# Substitutions in a minibinder against a Roadblock/LAMTOR2 domain protein

Our starting design was a helical minibinder of 93 residues, modelled against a helix of its target and the loop leading into it. The target was a Roadblock/LAMTOR2 domain-containing protein from a Candidatus Helarchaeota archaeon, possibly just one domain of it.

Target sequence: MRKSEVINKGKLYDRILSKIIRKMSTGSVMLLNNDGLKIAEKTCGFNDSDGIWGSANRLLNAGEHAISELSIRKSQFVNQIFESENYLLMVGPINQDISYAILSSKVNKLSLGMLRLCAQNLREQVNDVDSS

Starting binder sequence: FNAFLSKKSPEEQDKMQRDLIQVLYDWAKKNGAPQSFVSIVDAAESAVDKKEDAENPLGDAQYLIMKTKEKQEFKAALKRVNPEVYNWHFGDS

The predicted pose of the binder on its target:
């Protein structure tokens, strides 16, 4: 991939993440590569999000392992959802190269249904960028 | 969505939610959606009628649509019926 095409994908990813982060007062949305390194990130209301992407990668690896153990049921891994008192964390695969993490404070008043919709839109739009 | 709606007058909040619900019902009828889908839309409508939080069933219904081949029909219909509700869910800004 040429250097100019890599820069263009980065701008498109940033636009996609901005659509979700604009729905939040406090949270973070990120894309991760297979090694767990951030490809793109948008964060609001936090000063430090570095711990989030490390945790997301560990959760993705554990989730993929757990789903592979369910292979006799032919179930595809879609999302992992973790809830604390004040936050919802959603992580999941997008394609072979990219995964996502969404951290949403409960002050955002974004329901689980809306977060699942956000994740589905994110998945679709990133795949559109990757296939072009 | 609730945070976005809270910035609107009560009449606008009601219209925006009911416009979305109507587009969901119309999509379900056109595409022969299963009763399980219709029940989710019914729950959203019931919540709106009772002045309760409808956000979760509204999100769930749209999530299910976005996994189908007919998702672009839904998005186009919502954009036509209520562009502002469409833009919050699916727009660039």
């Amino acid at each position: 991939m040429r250097k100019s095409e890599v820069i263009n994908k980065g701008k498109l990813y940033d636009r996609i993440l901005s659509k979700i982060i604009r729905k939040m007062s406090t949270g973070s949305v990120m894309l991760l590569n297979n090694d767990g390194l951030k490809i793109a990130e948008k964060t609001c209301g936090f000063n430090d999000s570095d711990g989030i992407w490390g945790s997301a990668n560990r959760l993705l690896n554990a989730g993929e392992h757990a789903i592979s153990e369910l292979s006799i049921r032919k179930s595809q891994f879609v999302n992992q959802i973790f809830e604390s008192e004040n936050y919802l964390l959603m992580v999941g695969p997008i394609n072979q190269d990219i995964s996502y993490a969404i951290l949403s404070s409960k002050v955002n008043k974004l329901s689980l249904g809306m977060l699942r919709l956000c994740a589905q839109n994110l998945r679709e739009q990133v795949n559109d960028v990757d296939s072009s | 969505f609730n945070a976005f709606l809270s910035k609107k007058s009560p009449e606008e909040q009601d219209k925006m939610q009911r416009d979305l619900i109507q587009v969901l019902y119309d999509w379900a009828k056109k595409n022969g959606a299963p009763q399980s889908f219709v029940s989710i839309v019914d729950a959203a409508e019931s919540a709106v009628d009772k002045k309760e939080d409808a956000e979760n069933p509204l999100g769930d219904a749209q999530y299910l649509i976005m996994k189908t081949k007919e998702k672009q029909e839904f998005k186009a219909a919502l954009k036509r019926v209520n562009p502002e509700v469409y833009n919050w869910h699916f727009g660039d800004s």

Every structure and outcome here was computed, and none was confirmed by experiment.

Let's get our bearings. From the binder's fourth helix, E55 and N56 met the target around loop residue S111, D60 formed a salt bridge with target R116, and Q62 and Y63 lay against target L117. From the sixth helix, W88 touched the target's K23, L110 and M114, and F90 touched its N121. Further salt bridges joined binder K71 to target E124 and binder D92 to target K19.

In each round, a script made substitutions in the running best, the leading design up to that point.

## Round 1: S93E

The S93E variant was predicted to engage the target less strongly than the running best, still the starting design, did. At the binder's tip, serine had grazed target R22, while glutamate grazed K19 instead. An acid might seem suited to these basic neighbors, but no salt bridge formed. Binder K67 also gained contact with target Q120, so the contacts left the decline unexplained.

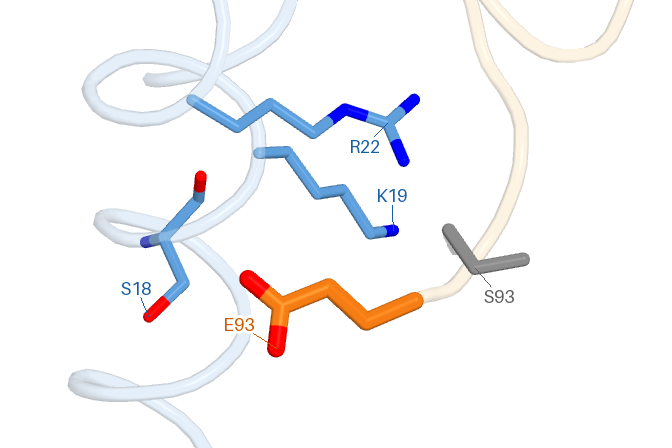
S93E near target S18, K19 and R22, with the old side chain gray, the new one orange and the target's residues blue. In every panel, a dashed line is a polar contact in that particular model; some don't hold up in repeat predictions, and the text doesn't count them.

## Round 2: A3Y/N56Y

With A3Y/N56Y introduced, the predicted verdict for binding was essentially no change. In the binder's first helix, tyrosine at position 3 only brushed target N108, as alanine had. At position 56, tyrosine gave up a hydrogen bond to the backbone of target G113, but spread over S111, L112 and G113 and hydrogen-bonded to R116. Gains and losses may have balanced, though the two substitutions could not be separated. Neither was kept.

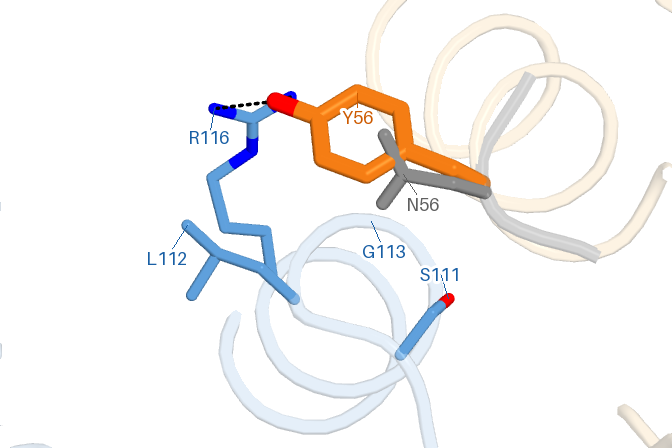
N56Y beside target S111, L112, G113 and R116.

## Round 3: E55G

Relative to the running best, E55G made the modelled interaction neither clearly stronger nor weaker. Glutamate had hydrogen-bonded to target S111 and rested against S111 and M114. Glycine, with no side chain, bonded to S111 through its backbone. Next door, binder N56 traded its packing on S111 for hydrogen bonds to S111 and the L112 backbone. Those bonds perhaps compensated, but the running best stayed as it was.

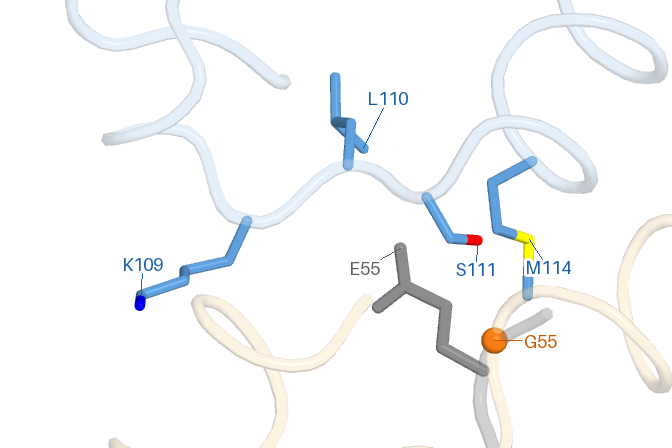
E55G beside target K109, L110, S111 and M114.

## Round 4: F1V/L58R

The F1V/L58R variant was predicted to engage the target far less strongly than the running best did, and it could not be placed with confidence. Binder F1, at the chain's start, had rested on target M114, which L58 in the fourth helix just touched. Losing the aromatic ring or bringing a charge near that methionine could each have been responsible. The pair was dropped.

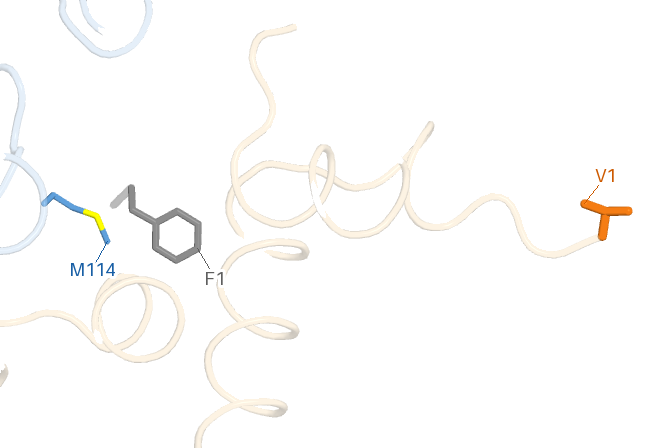
F1V near target M114, with the variant laid onto the earlier design's pose.

## Round 5: E55K

With E55K introduced, the predicted verdict for binding was severe impairment, with no reliable model of the complex. Since glycine had been tolerated, losing glutamate's contacts with target S111 and M114 seemed an insufficient explanation. More likely, a long, positively charged side chain was unwelcome beside a target loop that already carried K109.

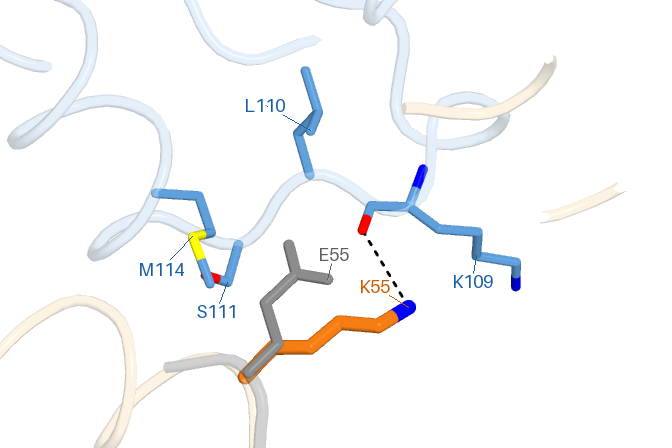
E55K beside target K109, L110, S111 and M114.

## Round 6: D60W

Relative to the running best, D60W made the predicted interaction stronger. Aspartate's salt bridge with target R116 disappeared, and tryptophan lay against both R116 and G113. A glycine leaves room on a helix surface, and a broad ring can cover that space while resting along an arginine. This plausibly outweighed the lost charge pair. D60W became the running best.

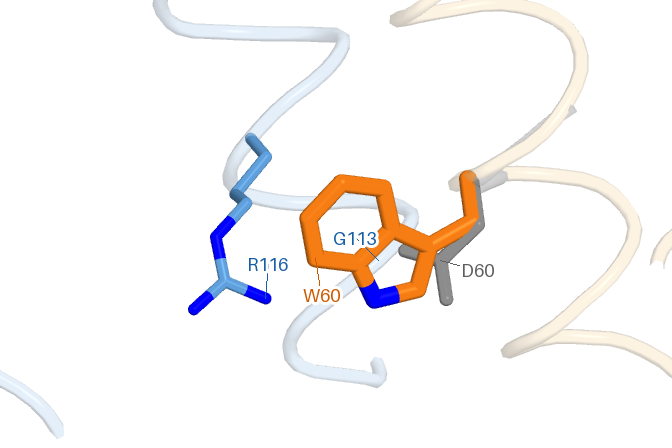
D60W beside target G113 and R116.

## Round 7: E55Q/H89E

The E55Q/H89E variant was predicted to engage the target much less strongly than the running best did, and its placement was uncertain. Binder E55 had bonded to the target's S111 backbone and touched S111 and M114. H89, in the sixth helix, had rested on M114 and bonded through its backbone to target N121. An acid beside the methionine may have been costly, but so may neutralizing position 55 while keeping its length. Neither was carried forward.

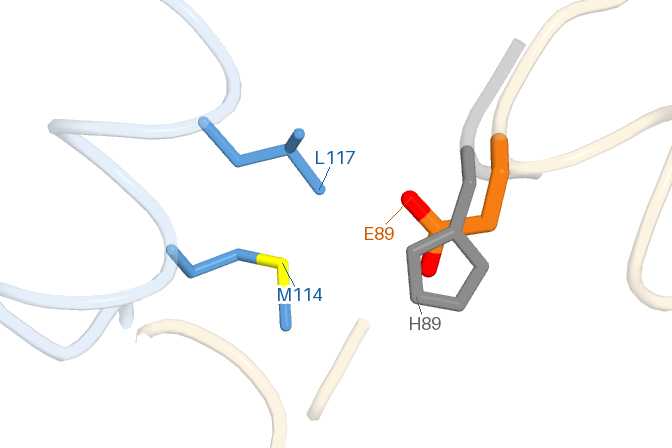
H89E near target M114 and L117, with the variant laid onto the earlier design's pose.

## Round 8: G59A

With G59A introduced, the computed verdict for binding was impairment. This glycine in the fourth helix had sat just within reach of target G113, M114 and L117. Alanine pressed on G113 and M114, while binder N56 lost its packing on S111 and H89 lost its bond to N121. The added methyl group may have wedged the helices apart, so glycine stayed.

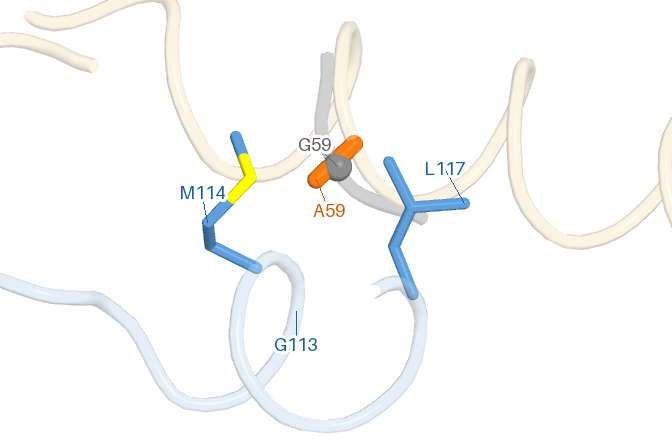
G59A facing target G113, M114 and L117.

## Round 9: Q62N

Relative to the running best, Q62N made the predicted interaction far weaker, leaving no trustworthy arrangement of the chains. Glutamine had reached from the fourth helix to lie on target L117. Asparagine has the same amide on a side chain one carbon shorter, so it may have fallen short or put polar atoms against the leucine.

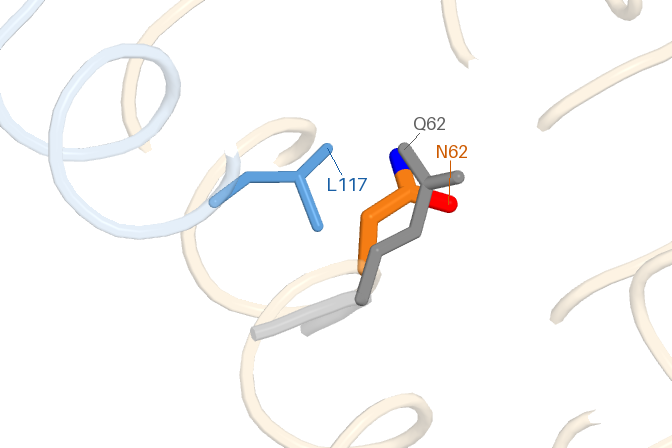
Q62N near target L117.

## Round 10: W88F

The W88F variant was expected to engage the target far less strongly than the running best did, and no dependable complex emerged. Binder W88 had spanned target K23, L110 and M114, with a backbone hydrogen bond to K23. Phenylalanine is also aromatic, but its smaller ring probably could not fill a site shared between separate stretches of the target.

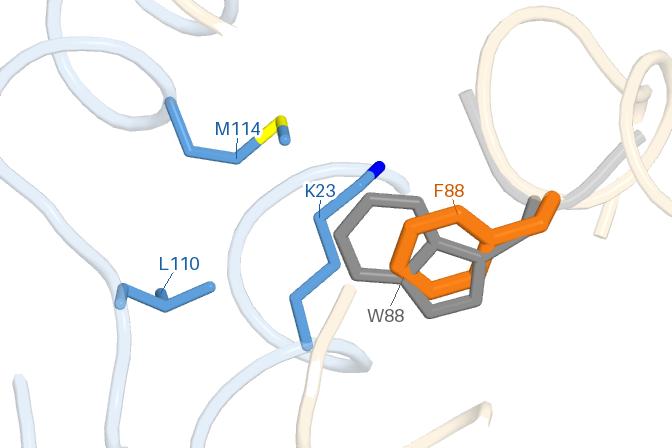
W88F near target K23, L110 and M114, with the variant laid onto the earlier design's pose.

## Round 11: D92N

With D92N introduced, the predicted verdict for binding was heavy impairment, and the binder's position became uncertain. Aspartate in the binder's tail had formed a salt bridge with target K19. Asparagine keeps nearly the same shape without the charge, which suggests that the charge mattered here, near target R15 and R22 as well.

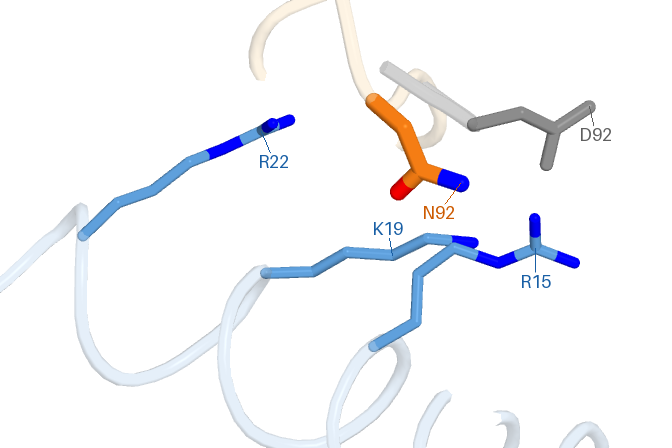
D92N near target R15, K19 and R22, with the variant laid onto the earlier design's pose.

## Round 12: E55T

Relative to the running best, E55T left the modelled interaction about as strong as before. Threonine hydrogen-bonded to target S111 through both backbone and side chain and kept contact with M114. However, neither it nor binder N56 packed against S111 any longer, and H89 lost its bond to target N121. The exchange apparently came out even, and it was not adopted.

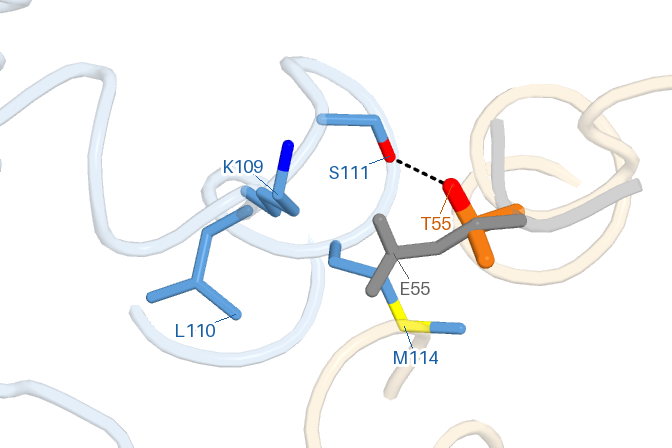
E55T beside target K109, L110, S111 and M114.

## Round 13: E55D

The E55D variant was predicted to engage the target more strongly than the running best did. Aspartate preserved glutamate's packing on target S111 and M114 and its bond to the S111 backbone. It added hydrogen bonds to that serine from both its own backbone and its side chain. The shorter acid seemed to fit the loop more snugly, and E55D joined D60W in the running best.

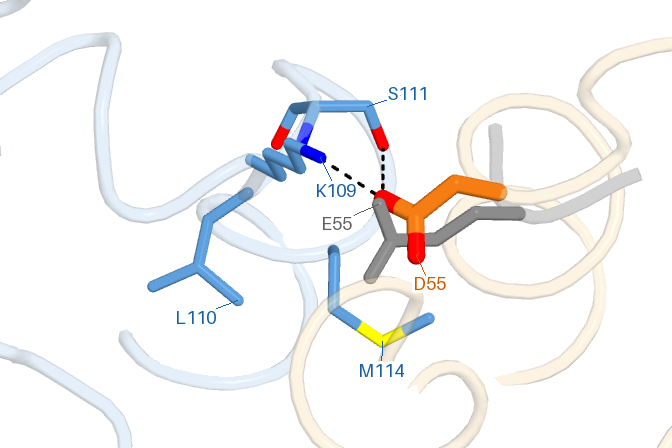
E55D beside target K109, L110, S111 and M114.

## Round 14: Q62V

With Q62V introduced, the predicted verdict for binding was severe impairment, without a credible docked structure. Replacing the glutamine that lay on target L117 with a hydrophobic residue might sound sensible. But valine is short and branched, and less comfortable in a helix. Taken with asparagine, it suggested that reach mattered more than hydrophobicity alone.

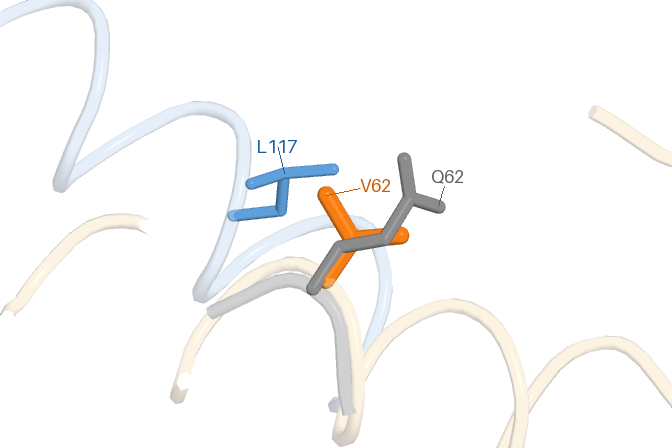
Q62V near target L117, with the variant laid onto the earlier design's pose.

## Round 15: D55L

Relative to the running best, D55L made the computed interaction much weaker. Leucine still touched target M114, but all of aspartate's contacts with S111 vanished. Even glycine had managed a backbone bond there, so leucine's nonpolar bulk probably kept the binder from settling against the loop. Aspartate stayed.

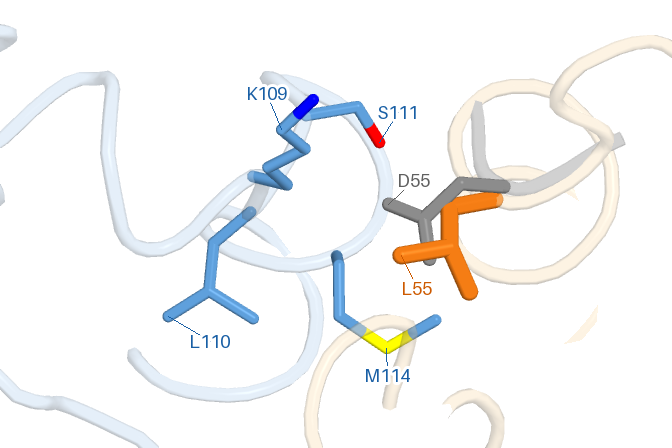
D55L beside target K109, L110, S111 and M114.

## Round 16: A3L/W60Q

The A3L/W60Q variant was predicted to engage the target more strongly than the running best did. Where alanine had scarcely reached target N108, leucine settled against N108 and K109. At position 60, glutamine exchanged tryptophan's packing on G113 and R116 for a hydrogen bond to R116, whose side chain is a good donor for an amide oxygen. Either substitution, or both, could have supplied the gain. They entered the running best together.

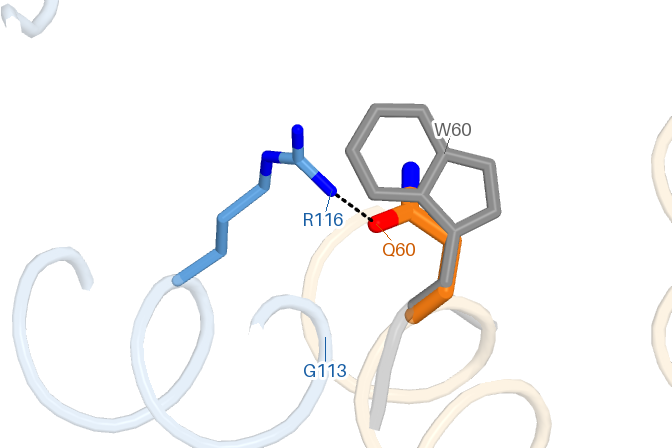
W60Q beside target G113 and R116.

## Round 17: N56D

With N56D introduced, the predicted verdict for binding was impairment. Aspartate kept asparagine's hydrogen bonds to target S111 and G113 but no longer packed on S111. Its neighbor, binder D55, lost its packing and side-chain bonds to that serine too. Binder F1 and H89 regained contact with M114, and H89 with N121, evidently without making up the difference. The adjacent acids may have repelled each other, and asparagine was retained.

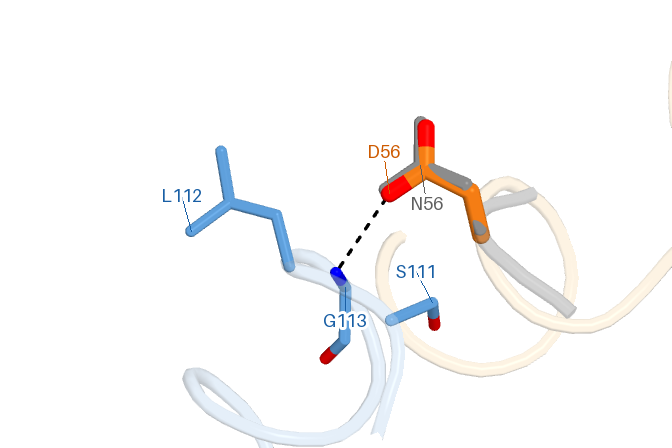
N56D beside target S111, L112 and G113.

## The final design

The best design overall came from round 16 and carried A3L/E55D/D60Q relative to the start. It was predicted to bind far better than the starting design, with a confidently modelled interface.

Final binder sequence: FNLFLSKKSPEEQDKMQRDLIQVLYDWAKKNGAPQSFVSIVDAAESAVDKKEDADNPLGQAQYLIMKTKEKQEFKAALKRVNPEVYNWHFGDS

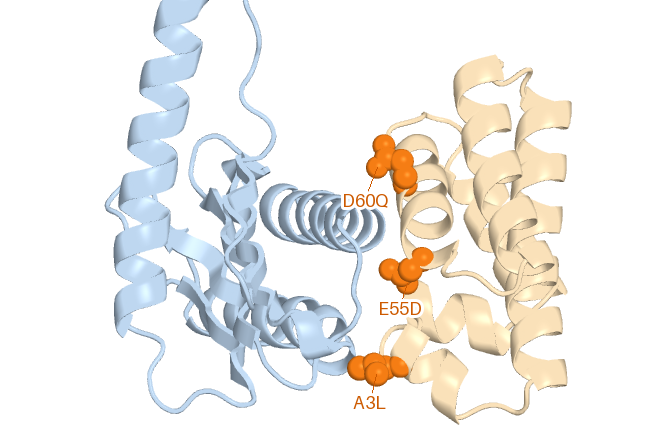
The whole final complex, with the target pale blue, the binder pale orange and the side chains that differ from the start as orange spheres.

## What this target wants from a binder

At the target's S111 loop, the predictions favored a short acid at binder position 55 beside a neutral asparagine at 56. Glycine and threonine were tolerated at 55, whereas lysine and leucine fared very badly, and a second acid at 56 was unfavorable.

Along the target helix, they favored glycine at binder position 59 and glutamine's reach at 62, over L117. Position 60 did not need a salt bridge to R116: tryptophan improved on aspartate, and glutamine did better still when accompanied by leucine at position 3, against N108 and K109. Binder Y63, F90 and K71 also contributed contacts but were never varied.

Finally, the predictions favored a full-sized tryptophan at binder position 88, across target K23, L110 and M114, and a negative charge at 92, facing K19. They argued against shrinking the side chains at 62 or 88, neutralizing 92, adding an acid at 93, or crowding the close approach at 59.